Substitutions in a minibinder against a Sclerotiniaceae NACHT-associated domain

The starting design was a largely helical minibinder of 84 residues that took up no well-defined position on its target, the NACHT-NTPase and P-loop NTPases N-terminal domain-containing protein from Sclerotiniaceae. All complexes described here were modeled, and the binding outcomes were predicted from them rather than measured.

Starting design: SREELLEEIRELLDEFEEKSDDYEEDAEKILDIIDNKSEDISEEDLKLLIKLLKIAIRIADKMFNALVEFGVIDPSTPGRRWRR

Target, possibly a single domain of the protein: MSSQETSKMIADIGTLTLDDLRKFLLVAKEKIQVYIDILSESTADAHRSEEEARSTIALYERFPAEHQEEHKQLLDSLVGILDRLVVCRADGEKQLHEFIAESVNIERACIKQIEELIANDETGRYI

Predicted starting complex, target first:
């Protein structure tokens, strides 16, 4: 949404119908749920994959090897890859979490403003 | 076959390097072992390597795609962390 569109939307809120406000409220709540679901799914998928990698490395460590130096070098490289992936995933998850948290806060502020407009309309107009 | 396993490993390593330059050093170590000492590595170890590389690619892809989808990172950013 452009800066001009945002400014027009803010100016137009006072002219919106009650039905329009309720529609915006529903959309904002749905966005929050979508953000939460995405974060939860991304975290669960990463955790499952990391557990699978650990289980596979444990099998590899127990596997008999004729050429133990080559086996050790290959294992060390694979562990190195996993360690870096875990760090990169943790950094990515932190960035995603911070982005989602800020986005949810913005939507919650919008919800609060819309709920106040709905409440004032219902109590202030119908005496 | 063994040759099919080795070619799959090379393909997975190329894909893995496309994810970020951060993994290039580890990928080149594995490739050096594969190119120079592959006859000393059992087919079972090659199969386990393939499994781990596929898991590594899946981990990198899942988090990277989520970050790009929400605009947290730009896939064209210099330095190539979380490429594309």
């Amino acid at each position: 949404m452009s800066s001009q569109e945002t400014s027009k939307m803010i100016a137009d809120i006072g002219t919106l119908t009650l039905d329009d406000l309720r529609k915006f409220l529903l959309v904002a709540k749905e966005k929050i749920q979508v953000y939460i679901d995405i974060l939860s799914e991304s975290t669960a998928d990463a955790h499952r994959s990391e557990e699978e990698a650990r289980s596979t490395i444990a099998l590899y460590e127990r596997f008999p090897a004729e050429h133990q130096e080559e086996h050790k070098q290959l294992l060390d490289s694979l562990v190195g890859i996993l360690d870096r992936l875990v760090v990169c995933r943790a950094d990515g998850e932190k960035q995603l979490h911070e982005f989602i948290a800020e986005s949810v806060n913005i939507e919650r502020a919008c919800i609060k403003q819309i709920e106040e407009l709905i409440a004032n309309d219902e109590t202030g107009r119908y005496i | 076959s063994r040759e099919e396993l080795l070619e799959e490993i090379r393909e997975l390593l190329d894909e893995f390097e496309e994810k970020s330059d951060d993994y290039e050093e580890d990928a080149e170590k594995i490739l050096d072992i594969i190119d120079n000492k592959s006859e000393d590595i059992s087919e079972e170890d090659l199969k386990l390597l393939i499994k781990l590389l596929k898991i590594a690619i899946r981990i990198a892809d899942k988090m990277f795609n989520a970050l790009v989808e929400f605009g947290v990172i730009d896939p064209s950013t210099p330095g190539r962390r979380w490429r594309r």

Each trial was made on the running best, initially the starting design, and compared with it.

Trial 1. E44Y+M63V replaced an acid with an aromatic residue and a methionine with a shorter, branched one, both in binder helix 3. Neither original residue had assignable contacts. The calculation rated the variant about level with the starting design, and it was not kept. Its placement on the target remained uncertain.

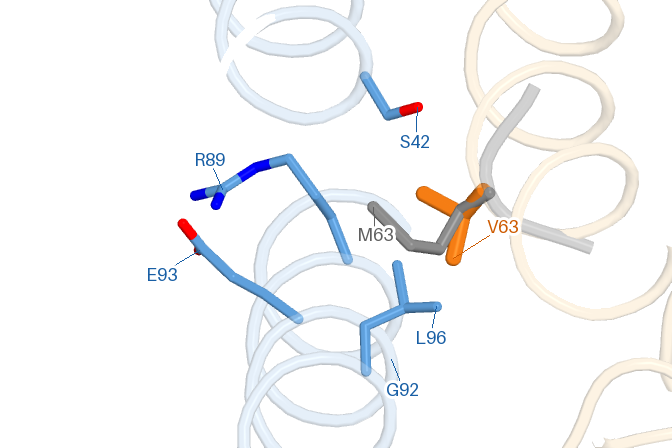
Binder substitution M63V, with the old side chain in gray, the new one in orange, and target residues S42, R89, G92, E93 and L96 in blue. Only one of the repeated predictions is pictured each time, with dashes for its possible hydrogen bonds; some don't hold up in repeat predictions, and the text doesn't count them.

Trial 2. E25W+M63L put a tryptophan in binder helix 2 and a leucine in helix 3, replacing residues with no established partners. Predicted binding was essentially unchanged, and the starting design remained the running best. This more hydrophobic pair also left the binder without a settled position.

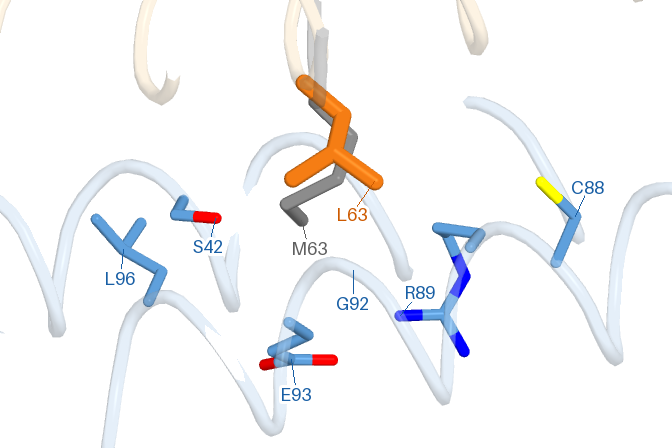
Binder substitution M63L, shown with target S42, C88, R89, G92, E93 and L96.

Trial 3. I33D introduced a short acid in binder helix 2, in place of an isoleucine whose contacts were undefined. The variant was a poorer predicted binder and was set aside. No dependable complex was available to explain this, although aspartate both removes nonpolar surface and tends to destabilize helices.

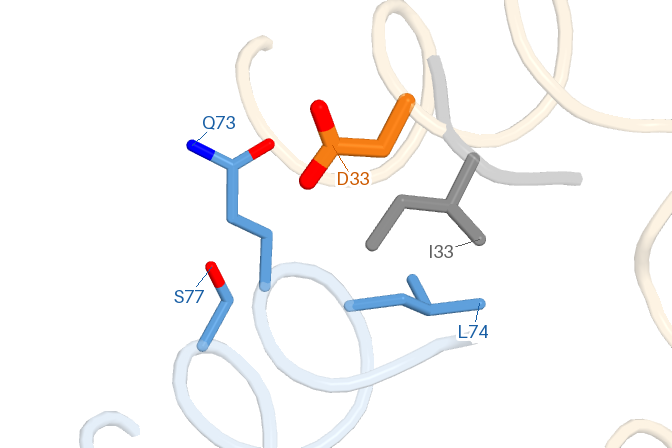
Binder substitution I33D beside target Q73, L74 and S77.

Trial 4. D26L exchanged an aspartate in binder helix 2, also without known partners, for a nonpolar side chain of similar shape. The calculation disfavored it, and the aspartate was retained. Loss of charge or polarity may have mattered, but the binder's placement was too uncertain to say.

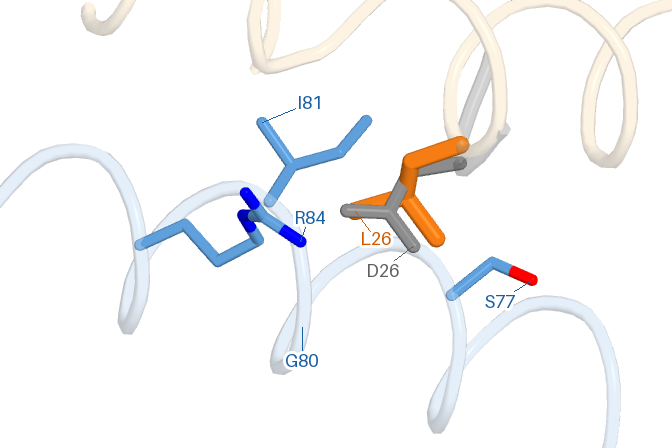
Binder substitution D26L with target S77, G80, I81 and R84.

Trial 5. I33F replaced the same helix 2 isoleucine as in trial 3, this time with a larger aromatic residue. The result was a poorer predicted binder, which was not kept. Contacts again could not be assigned. Because an acid and an aromatic ring both fared worse, the shape of isoleucine may have mattered along with its hydrophobicity.

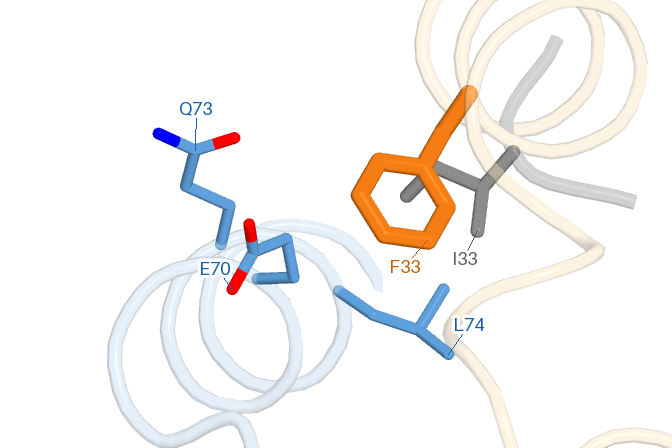
Binder substitution I33F alongside target E70, Q73 and L74.

Trial 6. L49T placed a smaller, hydroxyl-bearing residue in binder helix 3, where the leucine had no assignable contacts. It was strongly favored by the calculation and became the running best. The binder now adopted a defined position, in which T49 hydrogen-bonded to target Y60 and rested against target L78. Threonine plausibly fitted a space too tight for leucine, allowing the surrounding helices to seat, although the effects of size and polarity could not be separated.

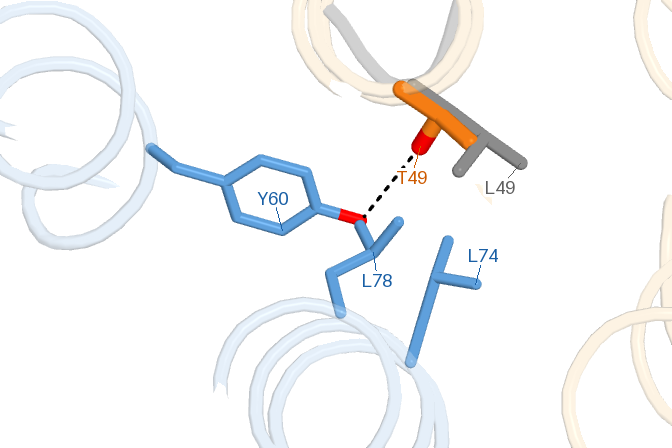
Binder substitution L49T with target Y60, L74 and L78.

Trial 7. L48E changed the neighboring helix 3 leucine, which lay against target T56, L59 and Y60. The variant was a much poorer predicted binder and was discarded. The glutamate still touched target Y60 and reached F63, but no longer met T56 or L59. A likely cost was the placement of a carboxylate on a mostly nonpolar patch, where it would shed water without gaining a positive partner.

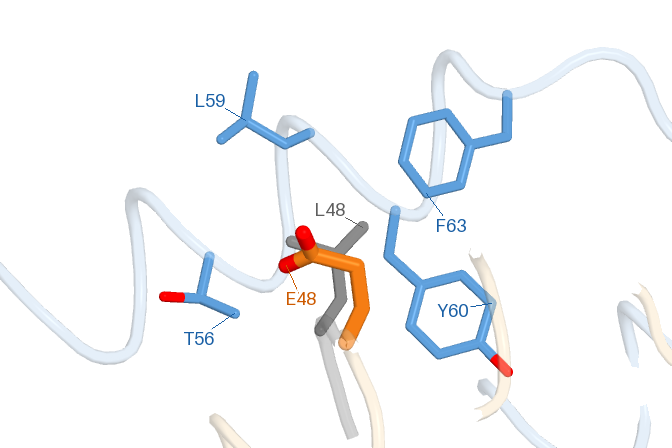
Binder substitution L48E, shown with target T56, L59, Y60 and F63.

Trial 8. D26E+I33W enlarged two side chains in binder helix 2. D26 had contacted target S77, G80 and I81 and formed a salt bridge with R84, while I33 had rested on target Q73 and L74. The calculation strongly disfavored the pair, and neither was kept. Binder E26 preserved the salt bridge and touched target I81, and W33 lay against target E70 and L74. Binder Y23 shifted from target I81 to C88, while binder L52 and L53 lost contact with target T56 and L78, respectively. The bulky tryptophan may have displaced the binder, consistent with I33F, but a contribution from D26E could not be excluded.

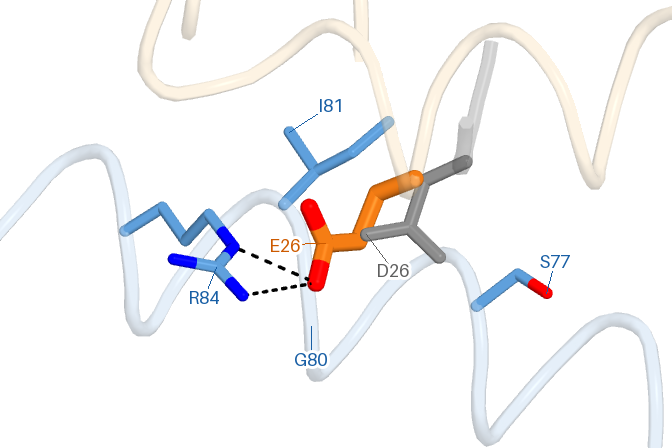
Binder substitution D26E beside target S77, G80, I81 and R84.

Trial 9. I41H altered the loop between binder helices 2 and 3, where the isoleucine touched target E70 and L74. This gave a poorer predicted binder, and the running best stood. Histidine kept both partners, but contacts shifted nearby: binder K37 gained a salt bridge with target E70, I34 reached target L74, and I30 traded target L74 for I81. Binder Y23 and D26 lost target I81 and S77, respectively. A flat, polar ring probably covered target L74 less well than an aliphatic side chain.

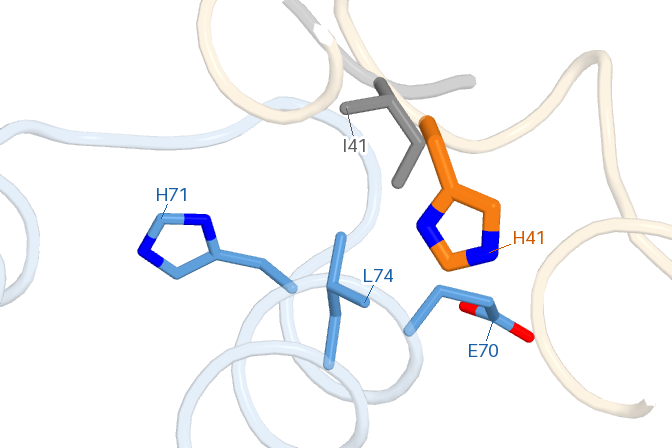
Binder substitution I41H with target E70, H71 and L74.

Trial 10. I30M+A60L changed a helix 2 isoleucine that sat against target L74, S77 and L78, and a helix 3 alanine that only grazed target L85. Predicted binding was far poorer, so the pair was dropped. Binder M30 kept the same partners and L60 made fuller contact with target L85, but binder I59 lost its own contact with that leucine. Binder D26 and I41 also parted from target S77 and E70, respectively. Either substitution could have disturbed the fit between the helices, and neither was tested alone.

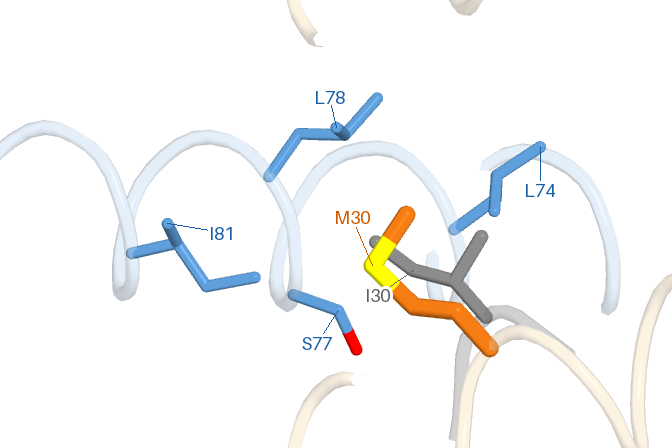
Binder substitution I30M alongside target L74, S77, L78 and I81.

Trial 11. F70A removed an aromatic ring near the end of binder helix 3 that had contacted target Y35, I38 and L96. The variant was a better predicted binder and became the running best, now carrying L49T+F70A. The alanine touched target I38 and I100. Binder M63 and V72 both gained contact with target L96, and binder E69 with target I38, suggesting that removal of the ring let its neighbors approach. The hydrogen bond from binder T49 to target Y60 disappeared, so it was apparently dispensable.

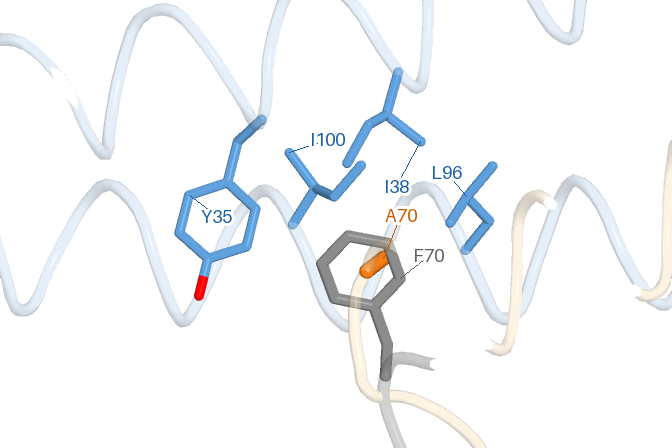
Binder substitution F70A with target Y35, I38, L96 and I100.

Trial 12. M63Y replaced a helix 3 methionine that lay across target R89, G92, E93 and L96. It was disfavored by the calculation and not retained. Tyrosine reached only target R89 and G92, and binder V72 also lost contact with target L96. A flexible chain probably followed the surface around the target glycine better than a rigid ring did. Valine and leucine had made little difference here, but only in paired substitutions on a binder with no settled position.

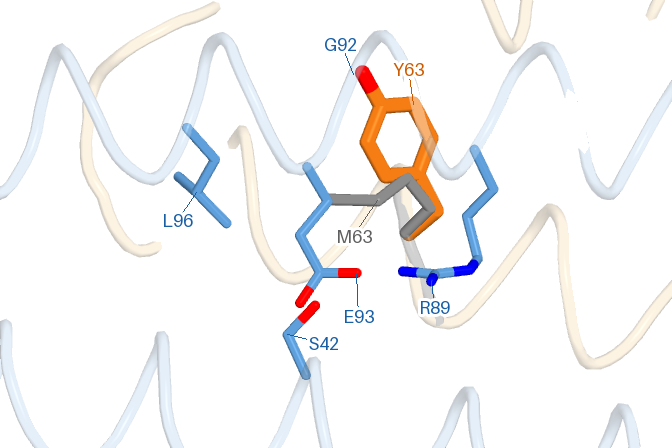
Binder substitution M63Y, shown with target S42, R89, G92, E93 and L96.

Trial 13. D22Q neutralized an aspartate in the loop before binder helix 2, which made only glancing contact with target R84. The calculation showed no clear preference, and the running best was unchanged. Glutamine merely brushed target R84 and C88, while binder D26 and L67 gained contact with target G80 and G92, respectively. The position seemed too peripheral for this exchange to matter.

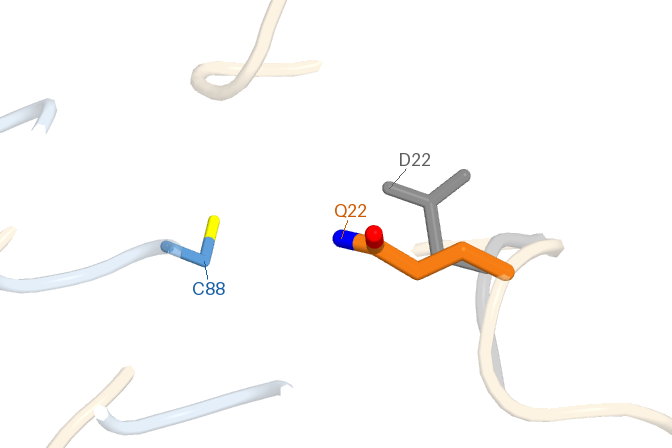
Binder substitution D22Q beside target C88.

Trial 14. D45E+A60H made two changes in helix 3. Binder D45 had touched target Y60 and hydrogen-bonded to H71, whereas binder A60 scarcely reached target L85. The calculation favored the pair, which joined L49T and F70A in the running best. Binder E45 kept the hydrogen bond and lay against target Y60, F63 and H71, while H60 remained marginal. Binder K37 gained a hydrogen bond to target Q73, and binder S42 and D26 met target F63 and G80, respectively, although binder K62 lost its salt bridge with target D45. The longer reach of glutamate was a plausible explanation, but neither substitution was isolated.

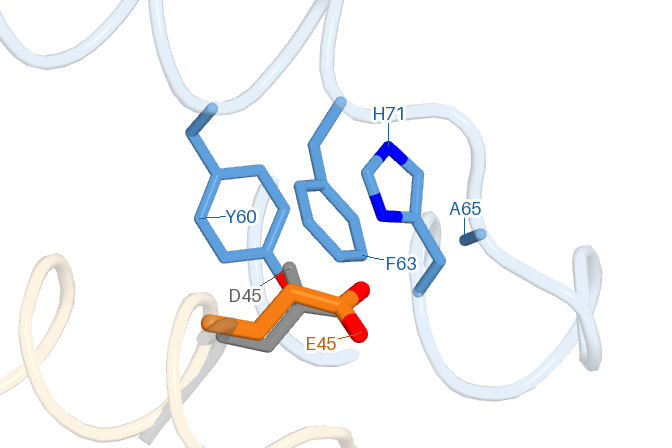
Binder substitution D45E with target Y60, F63, A65 and H71.

Trial 15. D26Y+K37Q removed two charges from binder helix 2. D26 had contacted target S77, G80 and I81 and paired with R84, while K37 had touched target E70 and hydrogen-bonded to Q73. The variant was a comparable predicted binder and was not adopted. Tyrosine covered the same residues without the salt bridge, and glutamine kept only target E70. Binder K62 regained its salt bridge with target D45, while binder E45 and L48 lost some packing. These changes may have offset one another, and tyrosine's polar tip may have suited the site better than the leucine of trial 4.

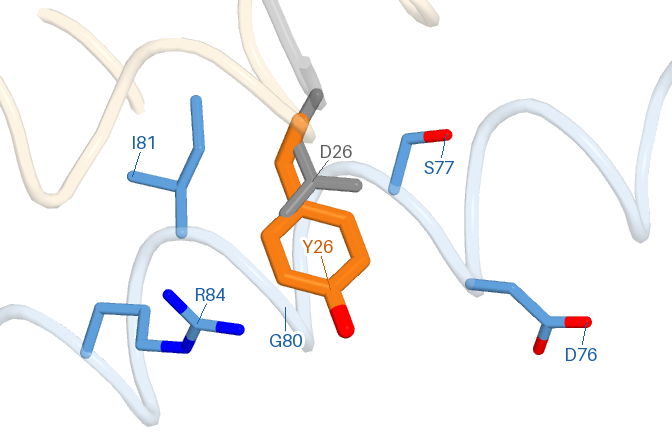
Binder substitution D26Y alongside target D76, S77, G80, I81 and R84.

Trial 16. F16L shortened a residue in binder helix 1 that rested on target I81 and L85. It was neither favored nor disfavored to any clear degree, and phenylalanine stayed. Leucine only skimmed target I81, and the salt bridge from binder D26 to target R84 was lost. New interactions of binder D22, K62 and L67 with target R84, D45 and Q95, respectively, may have compensated.

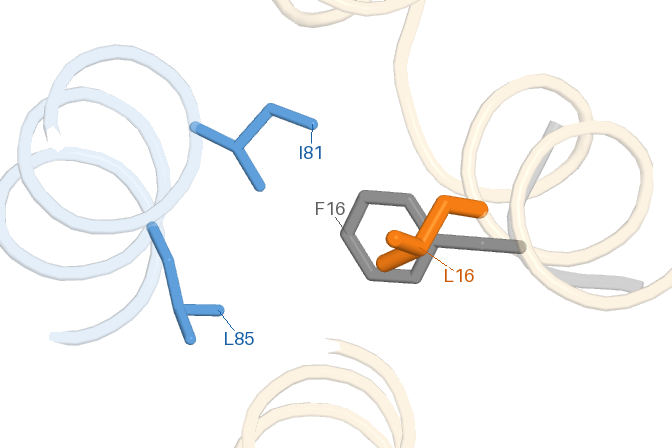
Binder substitution F16L with target I81 and L85.

Trial 17. L48A truncated the helix 3 leucine that contacted target T56, L59 and Y60. Predicted binding remained about the same, and the substitution was not carried forward. Alanine touched only target Y60, and binder S42 lost contact with target F63. Since much of the leucine's packing could be given up, the penalty for L48E more likely arose from its charge, although the two trials had different backgrounds.

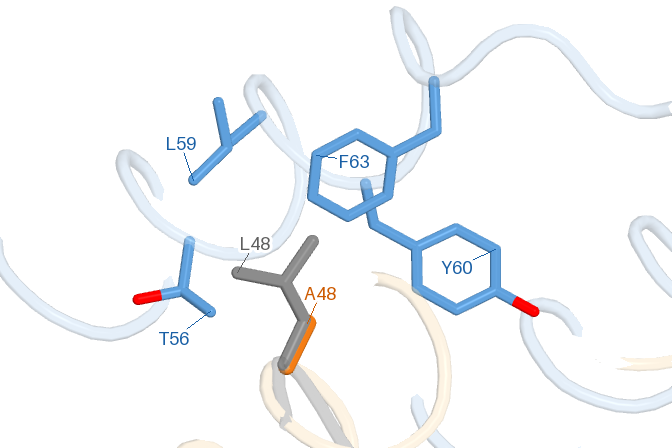
Binder substitution L48A, shown with target T56, L59, Y60 and F63.

Trial 18. E69F+W82R changed a helix 3 glutamate that touched target I38 and a tryptophan in the binder's C-terminal loop. W82 had lain against target C88 and G92, hydrogen-bonding to the backbone of C88 and, through its own backbone, to target Q95. The variant was a poorer predicted binder and was set aside. Binder F69 still touched target I38, but R82 made no lasting contact. Binder F16, L48 and M63 also lost target L85, T56 and L96, respectively. Release of the tryptophan anchor was the likelier cause, though E69F may have contributed.

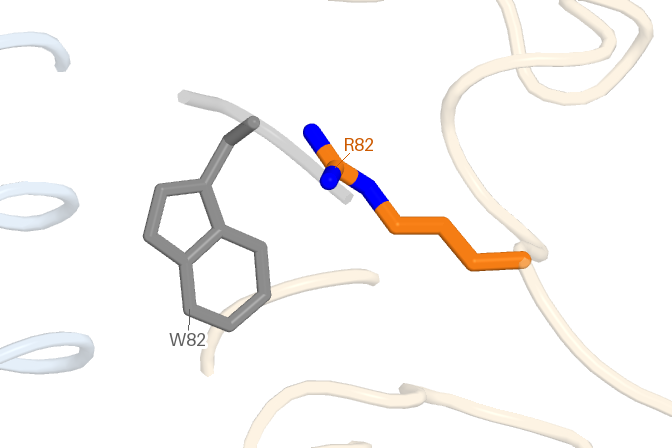
Binder substitution W82R, with the old binder superimposed on the new pose and no target residue near enough to be drawn.

The best design overall was that of trial 14, carrying D45E+L49T+A60H+F70A. It was a far better predicted binder than the starting design, and its modeled interface was well defined.

Final design: SREELLEEIRELLDEFEEKSDDYEEDAEKILDIIDNKSEDISEEELKLTIKLLKIAIRIHDKMFNALVEAGVIDPSTPGRRWRR

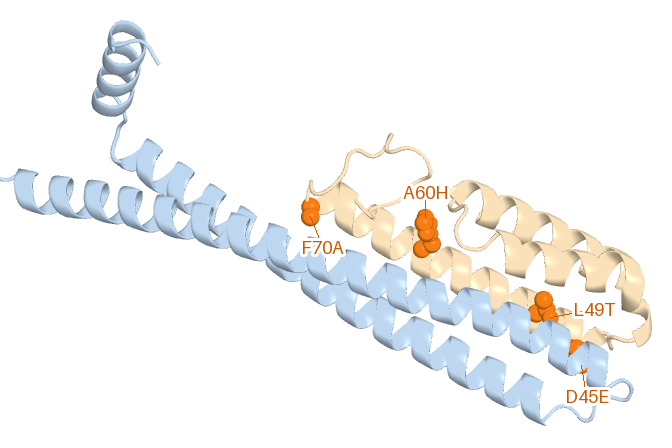
The whole final complex, with the target in pale blue, the binder in pale orange, and side chains that differ from the starting design as orange spheres.

The predictions favored a binder that laid helices 2 and 3 along a largely nonpolar, helical target surface. Binder I30, I33 and I41 covered target L74, while binder T49, L52 and L53 gathered around target L78. Further along, binder I59, M63, L67 and V72 followed the target helix from L85 to F99, and W82 held the binder's tail against target C88, G92 and Q95. Polar contacts bordered this core, joining binder D26, K37, E45 and R58 to target R84, Q73, H71 and E52, respectively. Several of these positions, including binder L52, R58 and I59, were never varied, so their roles rested on modeled contacts alone.

The clearest predicted preferences were for small side chains at two binder positions, threonine at 49 and alanine at 70. Glutamate at 45 and histidine at 60 were favored as a pair. The calculation also supported keeping isoleucine at 33 and 41, methionine at 63, aspartate over leucine at 26 and, on evidence from paired substitutions only, isoleucine at 30 and tryptophan at 82. Binder positions 16, 22 and 48 tolerated the uncharged replacements tried. The changes to avoid, by these predictions, were acids at 33 or 48 and rings at 33, 41 or 63, where the target appeared to prefer branched or flexible nonpolar side chains.